# A minibinder against a Bacillaceae DUF4362 protein

An arginine stood out on one strand of the target, a DUF4362 domain-containing protein from Bacillaceae, where it met two helices and a short strand of a 71-residue minibinder. All structures here were predicted, and each binding outcome came from scoring them rather than from experiment.

Target sequence: MHEDIKNLNKFYAFVDHFEQGEKDKIRIVSYTTEGAPMLHDLEFDGTAIHSTYDSTRDGFGPGSIEEDSCDEISVVNAVTRTEYILEGCSNQEDKELIMLVVEE

Starting binder: MSEDFREMYEENREEFVRIYDANGGDFELVKPAFEMFVYGYNAKSKFYIIDEDELEDFIREFYEDIKAERQ

Structure prediction before any mutation:
Amino acid sequence: MHEDIKNLNKFYAFVDHFEQGEKDKIRIVSYTTEGAPMLHDLEFDGTAIHSTYDSTRDGFGPGSIEEDSCDEISVVNAVTRTEYILEGCSNQEDKELIMLVVEE
Amino acid sequence: MSEDFREMYEENREEFVRIYDANGGDFELVKPAFEMFVYGYNAKSKFYIIDEDELEDFIREFYEDIKAERQ
Repeated sequence: MHEDIKNLNKFYAFVDHFEQGEKDKIRIVSYTTEGAPMLHDLEFDGTAIHSTYDSTRDGFGPGSIEEDSCDEISVVNAVTRTEYILEGCSNQEDKELIMLVVEE
Repeated sequence: MSEDFREMYEENREEFVRIYDANGGDFELVKPAFEMFVYGYNAKSKFYIIDEDELEDFIREFYEDIKAERQ
């Protein structure tokens, strides 16, 4: 159990569903240093992963909604952590779209 | 987990009622405010993963519970 990631099993289920070709949708909430929630929505529609990053609830920043459509999940295993990265993104021009980093 | 949302609501019902009243019981205003409470309640975690549809169902359930009491 990872105390800094609540409901991690839902994320693993999303990855498994993607690999099996099954539709799924999750919302990953992260927080600014001030505690404002940042929303990363991931929806696999059977063909592509639709990624929406919504920062509009941050009262101290300009806020934006950034959307992308991606083809693949890449898993990078390191000694102390595993990174889950979206790849093949249509709006991506060499930027990494990190879904989640899971530390041991 | 669906039981986590219910437990949070029951333990914090006074705050949900306050939010409801402050927004005049208007669902379009109450819904995003309830969402903000849920996110803030879990801010001890660095990441909080949810099923968006499940959250929306529970928010509507909480809204309707308070609305019924107001009638």

That arginine was R27. Binder residues 46–50 ran between its strand and the target's D4–N7 segment, forming backbone hydrogen bonds with both, while the binder's second helix lay over target P37, L39 and R57. Each step mutated the parent sequence, meaning the best design up to that point, and was compared with it.

## The binder's strand and its neighbors

Step 1 combined Y48H and I49N, and predicted binding was greatly reduced. In the binder's strand, Y48 had rested against target K6 and V29, while I49 had reached N7 and the hydrophobic group of F11, I26 and I28. The variant could not be placed reliably. Asparagine probably suited that greasy surface poorly, though either mutation could have been responsible.

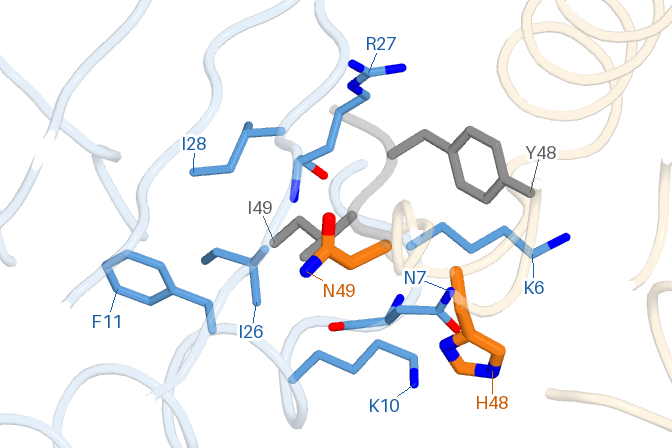
I49N and Y48H are laid onto the earlier pose, with old side chains gray, new ones orange and target residues, including K6, F11, I26 and I28, blue. Only one of the repeated predictions is pictured each time, with dashes for its possible hydrogen bonds; a bond that most other predictions lack is treated as absent in the text.

With Y39F and Y48P in step 2, predicted affinity fell sharply. No dependable pose emerged. Phenylalanine lacked the hydroxyl available to binder Y39 for its hydrogen bonds with target R27 and Y31, and proline lacked the amide hydrogen for strand pairing with target V29. Both losses were plausible causes.

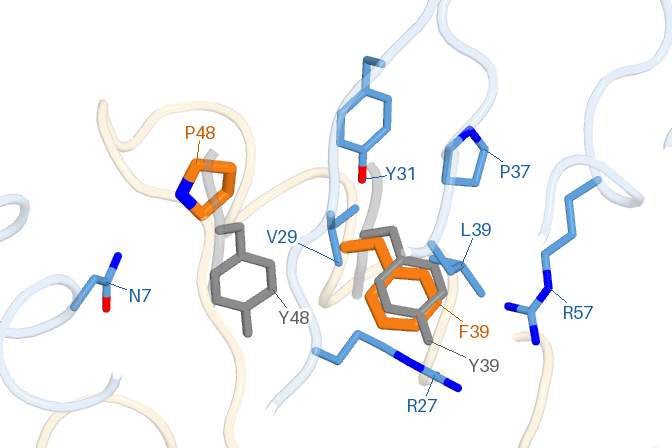
Y39F and Y48P are shown with target R27, V29, Y31 and P37.

Step 3, Y39R with N42L, was far inferior by the score. On the second helix, Y39 had covered target V29, P37 and L39, and N42 had hydrogen-bonded to target K6. The new arrangement was uncertain, but putting a charge over a nonpolar patch and removing a polar partner could each have hurt.

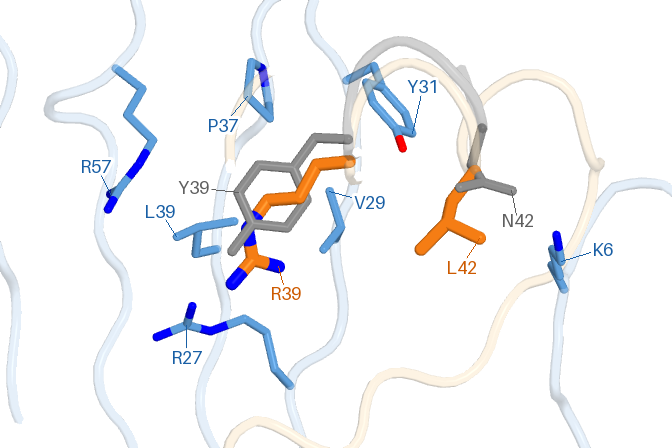
Y39R and N42L are laid onto the earlier pose beside target K6, V29, P37 and L39.

Step 4 introduced Y48K and E52K, and predicted binding was much reduced. Binder K48 kept its backbone bond to target V29 but stopped packing against it. In the third helix, K52 traded a salt bridge with target R27 for one with D41, leaving its positive charge beside the arginine. Binder I50 also lost its packing against R27, and new contacts from S45 and I49 evidently did not compensate.

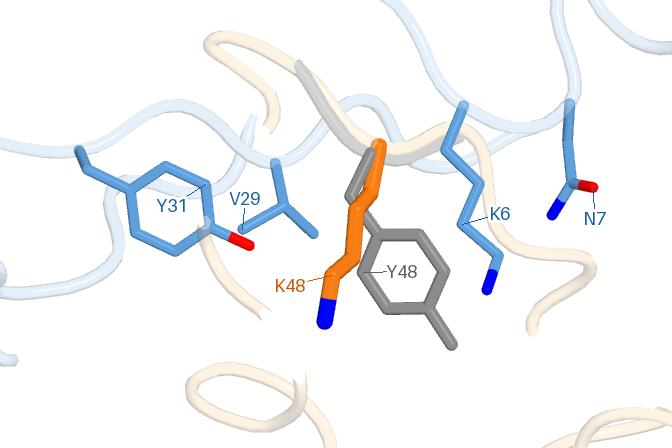
Y48K is shown with target K6, N7, V29 and Y31.

S45K and F47K, in step 5, brought a steep fall in predicted affinity. In the binder's loop, S45 had only grazed the target, whereas F47 had nestled among target I5, I28, S30 and L100. No trustworthy pose remained. Replacing that ring with a charge seemed the likelier cause, although it was not tested alone.

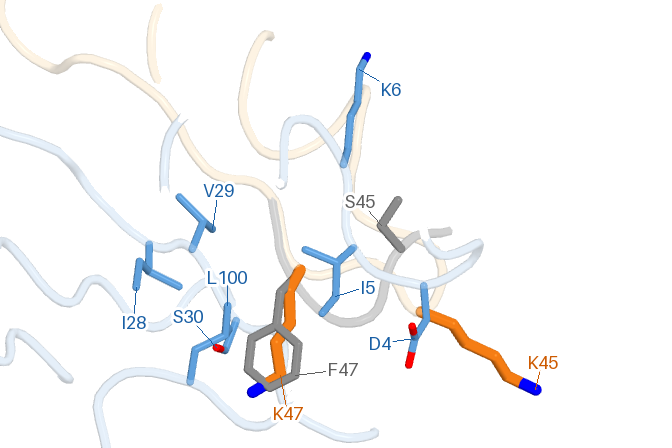
F47K and S45K appear beside target D4, I5, I28, S30 and L100.

Step 6 made the single mutation N42A, which was far inferior by the score. Alanine could not supply the hydrogen bond to target K6 and offered less to pack against it, and the complex was no longer modelled with confidence. This suggested that the asparagine helped hold the target's loop against the binder.

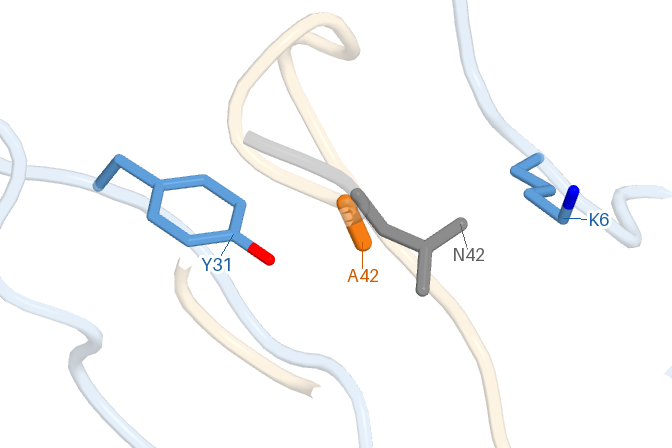
N42A is shown with target K6 and Y31.

Step 7 paired S45Y with I49S, and predicted binding was greatly reduced. The variant had no settled placement. Serine was probably too small and polar to replace isoleucine against target F11, I26 and I28, though the bulky tyrosine in the binder's loop may have contributed.

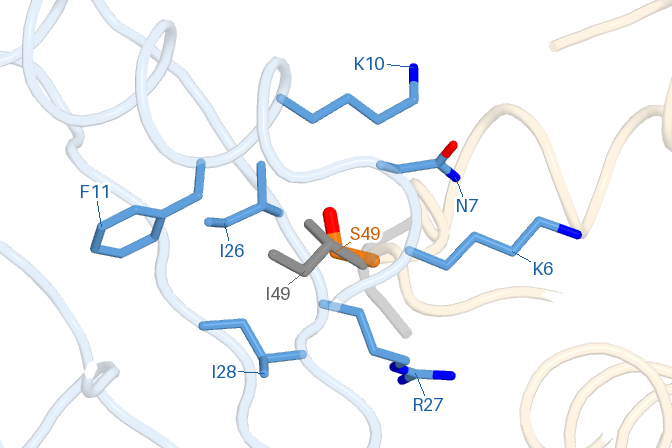
I49S is laid onto the earlier pose near target N7, F11, I26 and I28.

After Y48W and I50Q in step 8, predicted affinity fell a long way. With no reliable pose, any explanation was tentative. Tryptophan may have crowded the space between target K6 and V29, and glutamine may have packed less well than isoleucine along target R27.

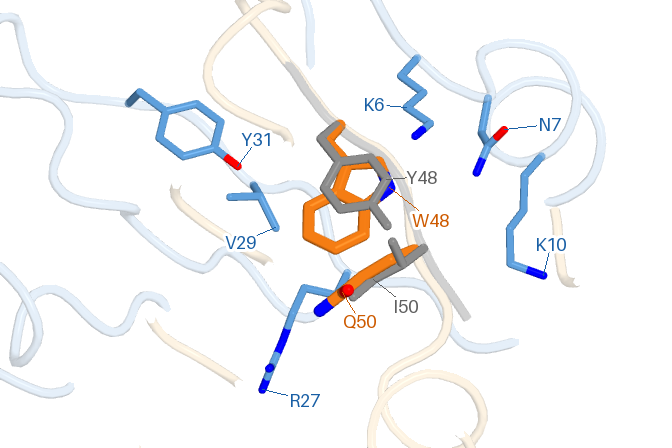
Y48W and I50Q are shown with target K6, R27, V29 and Y31.

Step 9 tested Y48N alone, and it was far inferior by the score. Asparagine retained the backbone pairing and added a hydrogen bond to target N7, but no longer packed against V29. Binder I50 shifted its packing from target R27 to V29, and I49 gained contact with target I5 and K10. An extra polar bond was apparently a poor exchange for the tyrosine's nonpolar surface. The starting design remained the parent sequence.

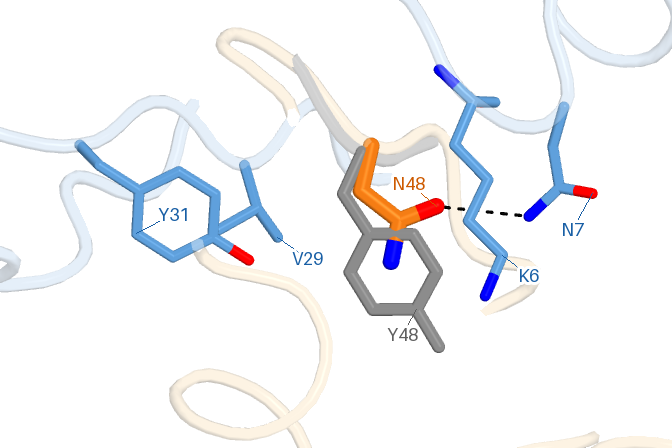
Y48N appears among target K6, N7, V29 and Y31.

## Around the target's R27 and Y31

Step 10 made E52I, and predicted binding was improved. Binder E52 had formed a salt bridge with target R27 but also sat near the negative D41. Isoleucine packed against target I26, R27 and D41, while binder I50 lost its packing on R27. Beside two opposite charges, a neutral side chain plausibly gained contact without repelling either, which neither glutamate nor the lysine of step 4 could do. E52I was carried forward.

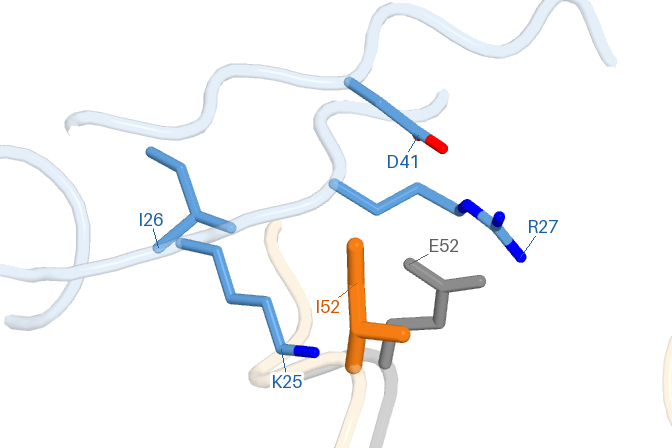
E52I is shown with target K25, I26, R27 and D41.

With Y39W and D51E in step 11, predicted affinity fell. Binder W39 still covered target V29, P37 and L39, but packed against R27 instead of hydrogen-bonding to it. Binder E51 gained a salt bridge with target K10 while approaching the like-charged D24. Binder I52 added a backbone bond to target K25, but M36 and I49 lost their packing on target R57 and I26, respectively. The cost could not be assigned to either mutation alone.

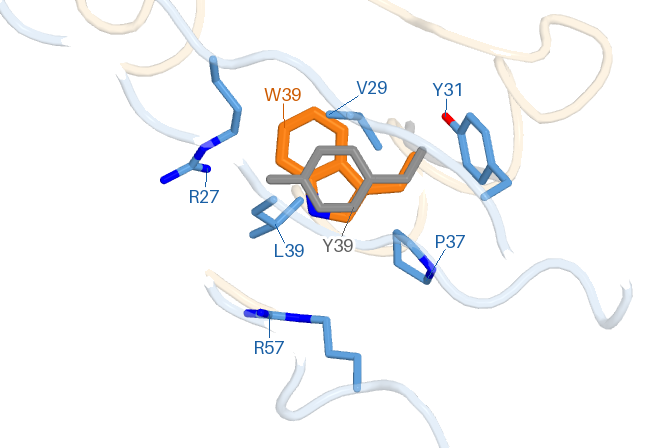
Y39W appears beside target R27, V29, Y31, P37 and L39.

Step 12, A43M with Y48Q, was inferior by the score. Methionine extended the binder loop's contact from target Y31 to G35. Glutamine kept the contacts with target K6 and V29 and added a hydrogen bond to Y31. However, binder N42 lost its hydrogen bond to K6, and this, or the greater polarity at position 48, may have outweighed the gains.

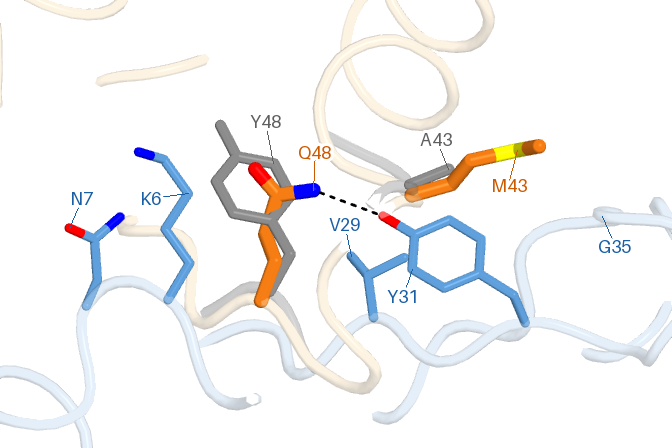
Y48Q and A43M are shown with target K6, V29, Y31 and G35.

Step 13 paired A43M with K46I, and predicted binding was reduced. Binder M43 touched target Y31, as alanine had, while I46 kept the contacts with target D4 and added packing on E3. These contacts did not explain the decline, although removing a positive charge near two acidic residues may have mattered.

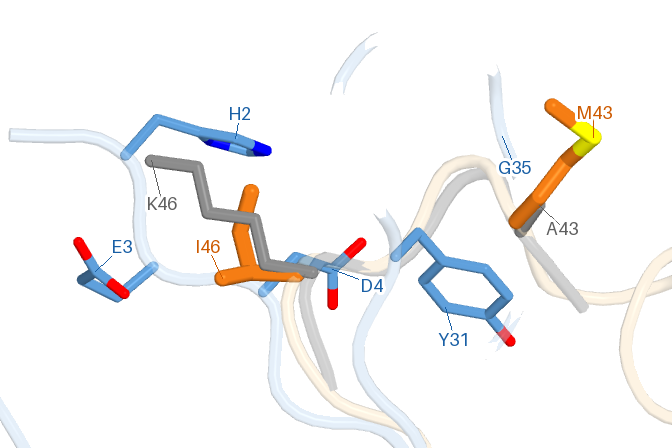
K46I and A43M appear with target E3, D4, Y31 and G35.

## Along the target's N-terminal segment

Y48G and I49L, in step 14, were far inferior by the score. No convincing pose was obtained. Glycine removed the side chain lying against target K6 and V29 and probably loosened the strand. Leucine stayed hydrophobic, but its different branching may have fitted target F11, I26 and I28 less well.

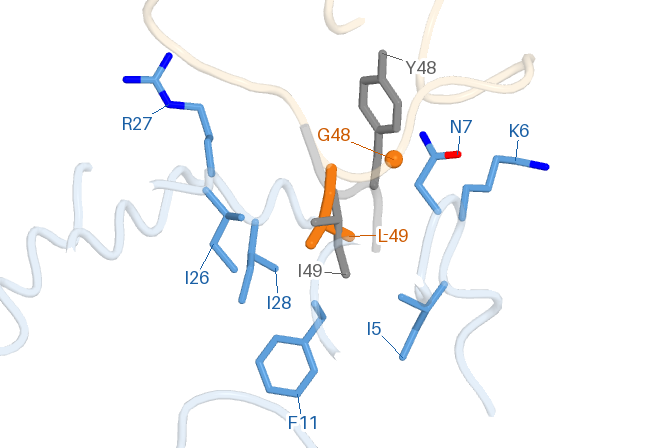
I49L and Y48G are shown with target K6, F11, I26 and I28.

Step 15 introduced F47V and I49W, and predicted affinity fell steeply. Valine offered less surface to target I5, S30 and L100, while tryptophan brought much more bulk toward F11, I26 and I28. The binder's position became uncertain, suggesting that shape mattered as well as hydrophobicity at one or both sites.

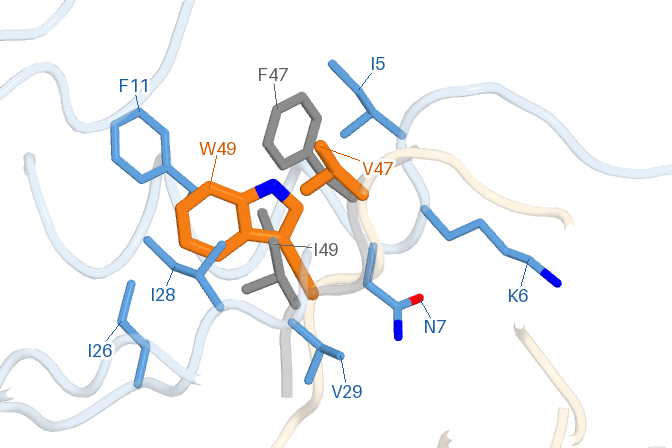
I49W and F47V appear among target I5, F11, I26 and I28.

Step 16 combined S45A and F62A and was superior by the score. Like serine, binder A45 only brushed target E3, D4, K6 and Y31, and position 62 in the third helix had no consistent target contact before or after. The only new feature, binder D51 approaching the like-charged target D24, did not account for the gain. Both mutations joined E52I in the parent sequence.

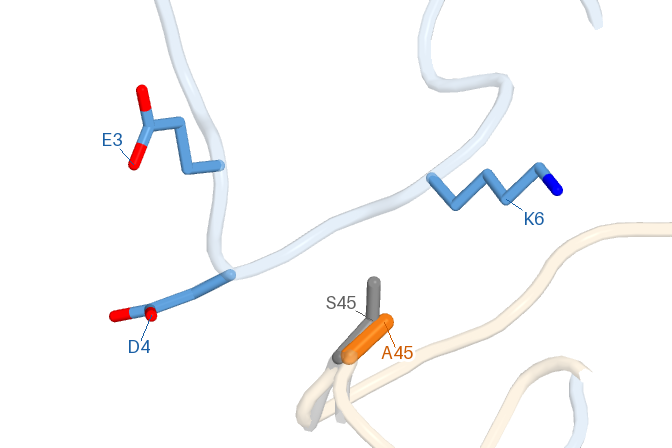
S45A is shown with target E3, D4 and K6.

I50M and E54Q, in step 17, left predicted binding essentially unchanged. Binder M50 kept the backbone bond and packing with target R27 but lacked the contact that I50 by then made with V29. Q54 gave up the salt bridge to target K10, and the binder's own D4 formed one instead, possibly offsetting the loss. Neither mutation was kept.

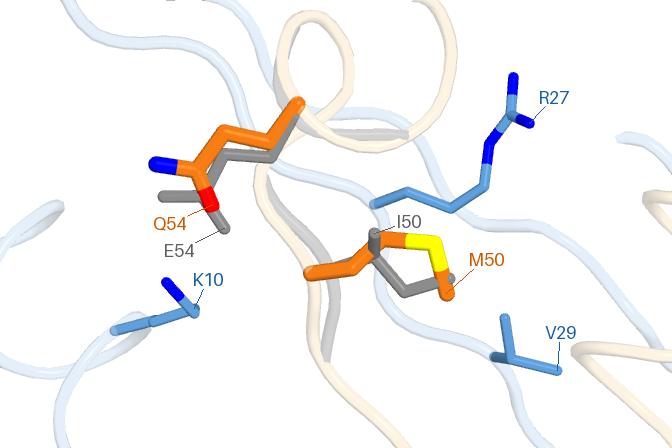
I50M and E54Q appear with target K10, R27 and V29.

Step 18 tested Y48L, and predicted affinity held about level. Leucine preserved the packing against target K6 and V29 and the backbone bond to V29. Set beside Y48N, this implied that the position needed nonpolar bulk of suitable reach, with an aromatic ring optional. The parent sequence retained tyrosine.

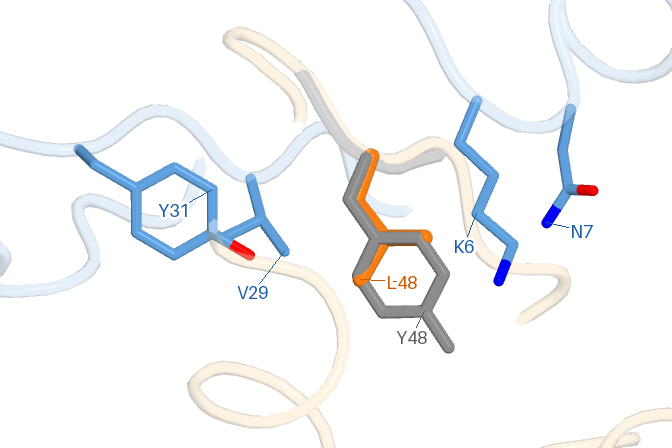
Y48L is shown with target K6, N7, V29 and Y31.

Step 19 made the binder mutations D4E and A45K, and predicted binding was improved. In the first helix, aspartate had scarcely reached target N7; the longer glutamate hydrogen-bonded to it and formed a salt bridge with K6. Binder K45 hydrogen-bonded to the backbone of target E3 and packed against target D4 and K6. Meanwhile, binder I49 lost contact with target I5, and D51 no longer sat near target D24. Either longer side chain could have helped, and both were kept. The tolerance of lysine at position 45 also pointed toward F47K as the problem in step 5.

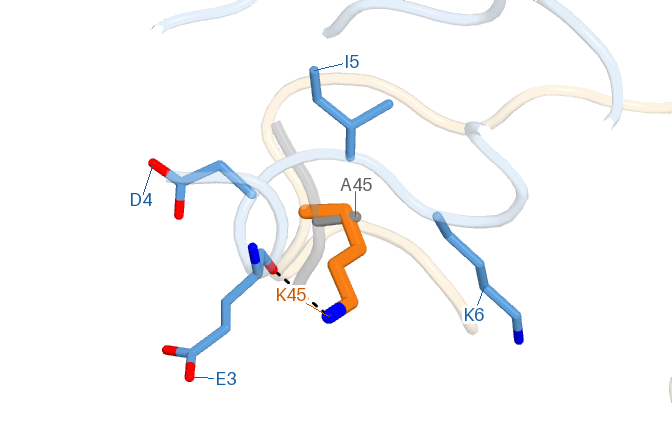
A45K appears beside target E3, D4, I5 and K6.

## The whole interface

The best design carried D4E, S45K, E52I and F62A relative to the start, and its predicted binding was greatly improved.

Final sequence: MSEEFREMYEENREEFVRIYDANGGDFELVKPAFEMFVYGYNAKKKFYIIDIDELEDFIREAYEDIKAERQ

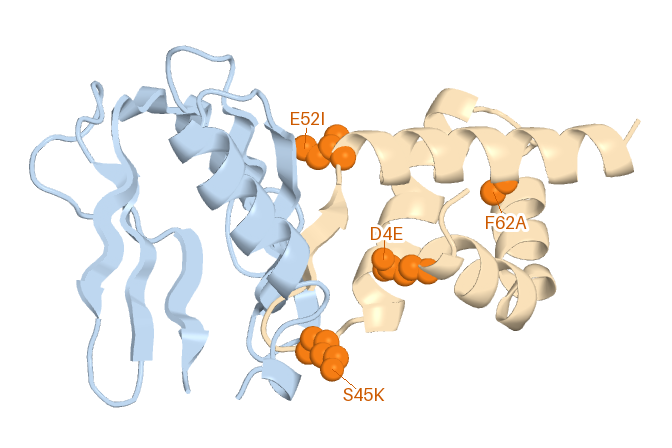
The final complex is shown with the target pale blue, the binder pale orange and side chains that differ from the start as orange spheres.

The predictions favored a binder segment whose backbone paired with target D4 and K6 on one side and R27 and V29 on the other. Its preferred side chains were hydrophobic: phenylalanine at binder position 47 against target I5 and L100, tyrosine or leucine at 48 against K6 and V29, and isoleucine at 49 against F11, I26 and I28. On the binder's second helix, Y39 combined nonpolar packing with a hydrogen bond to target R27, and N42 supplied a polar partner for target K6.

Around that core, the predictions favored a neutral, hydrophobic residue at binder position 52, beside the target's R27 and D41, and the pair of long, charged side chains at 4 and 45 reaching target E3–N7. They disfavored alanine at binder position 42 and asparagine at 48, each tested alone. On the weaker evidence of paired mutations, they also argued against replacing Y39, putting proline or glycine in the strand, and introducing polar, charged or very differently sized side chains at 47–49.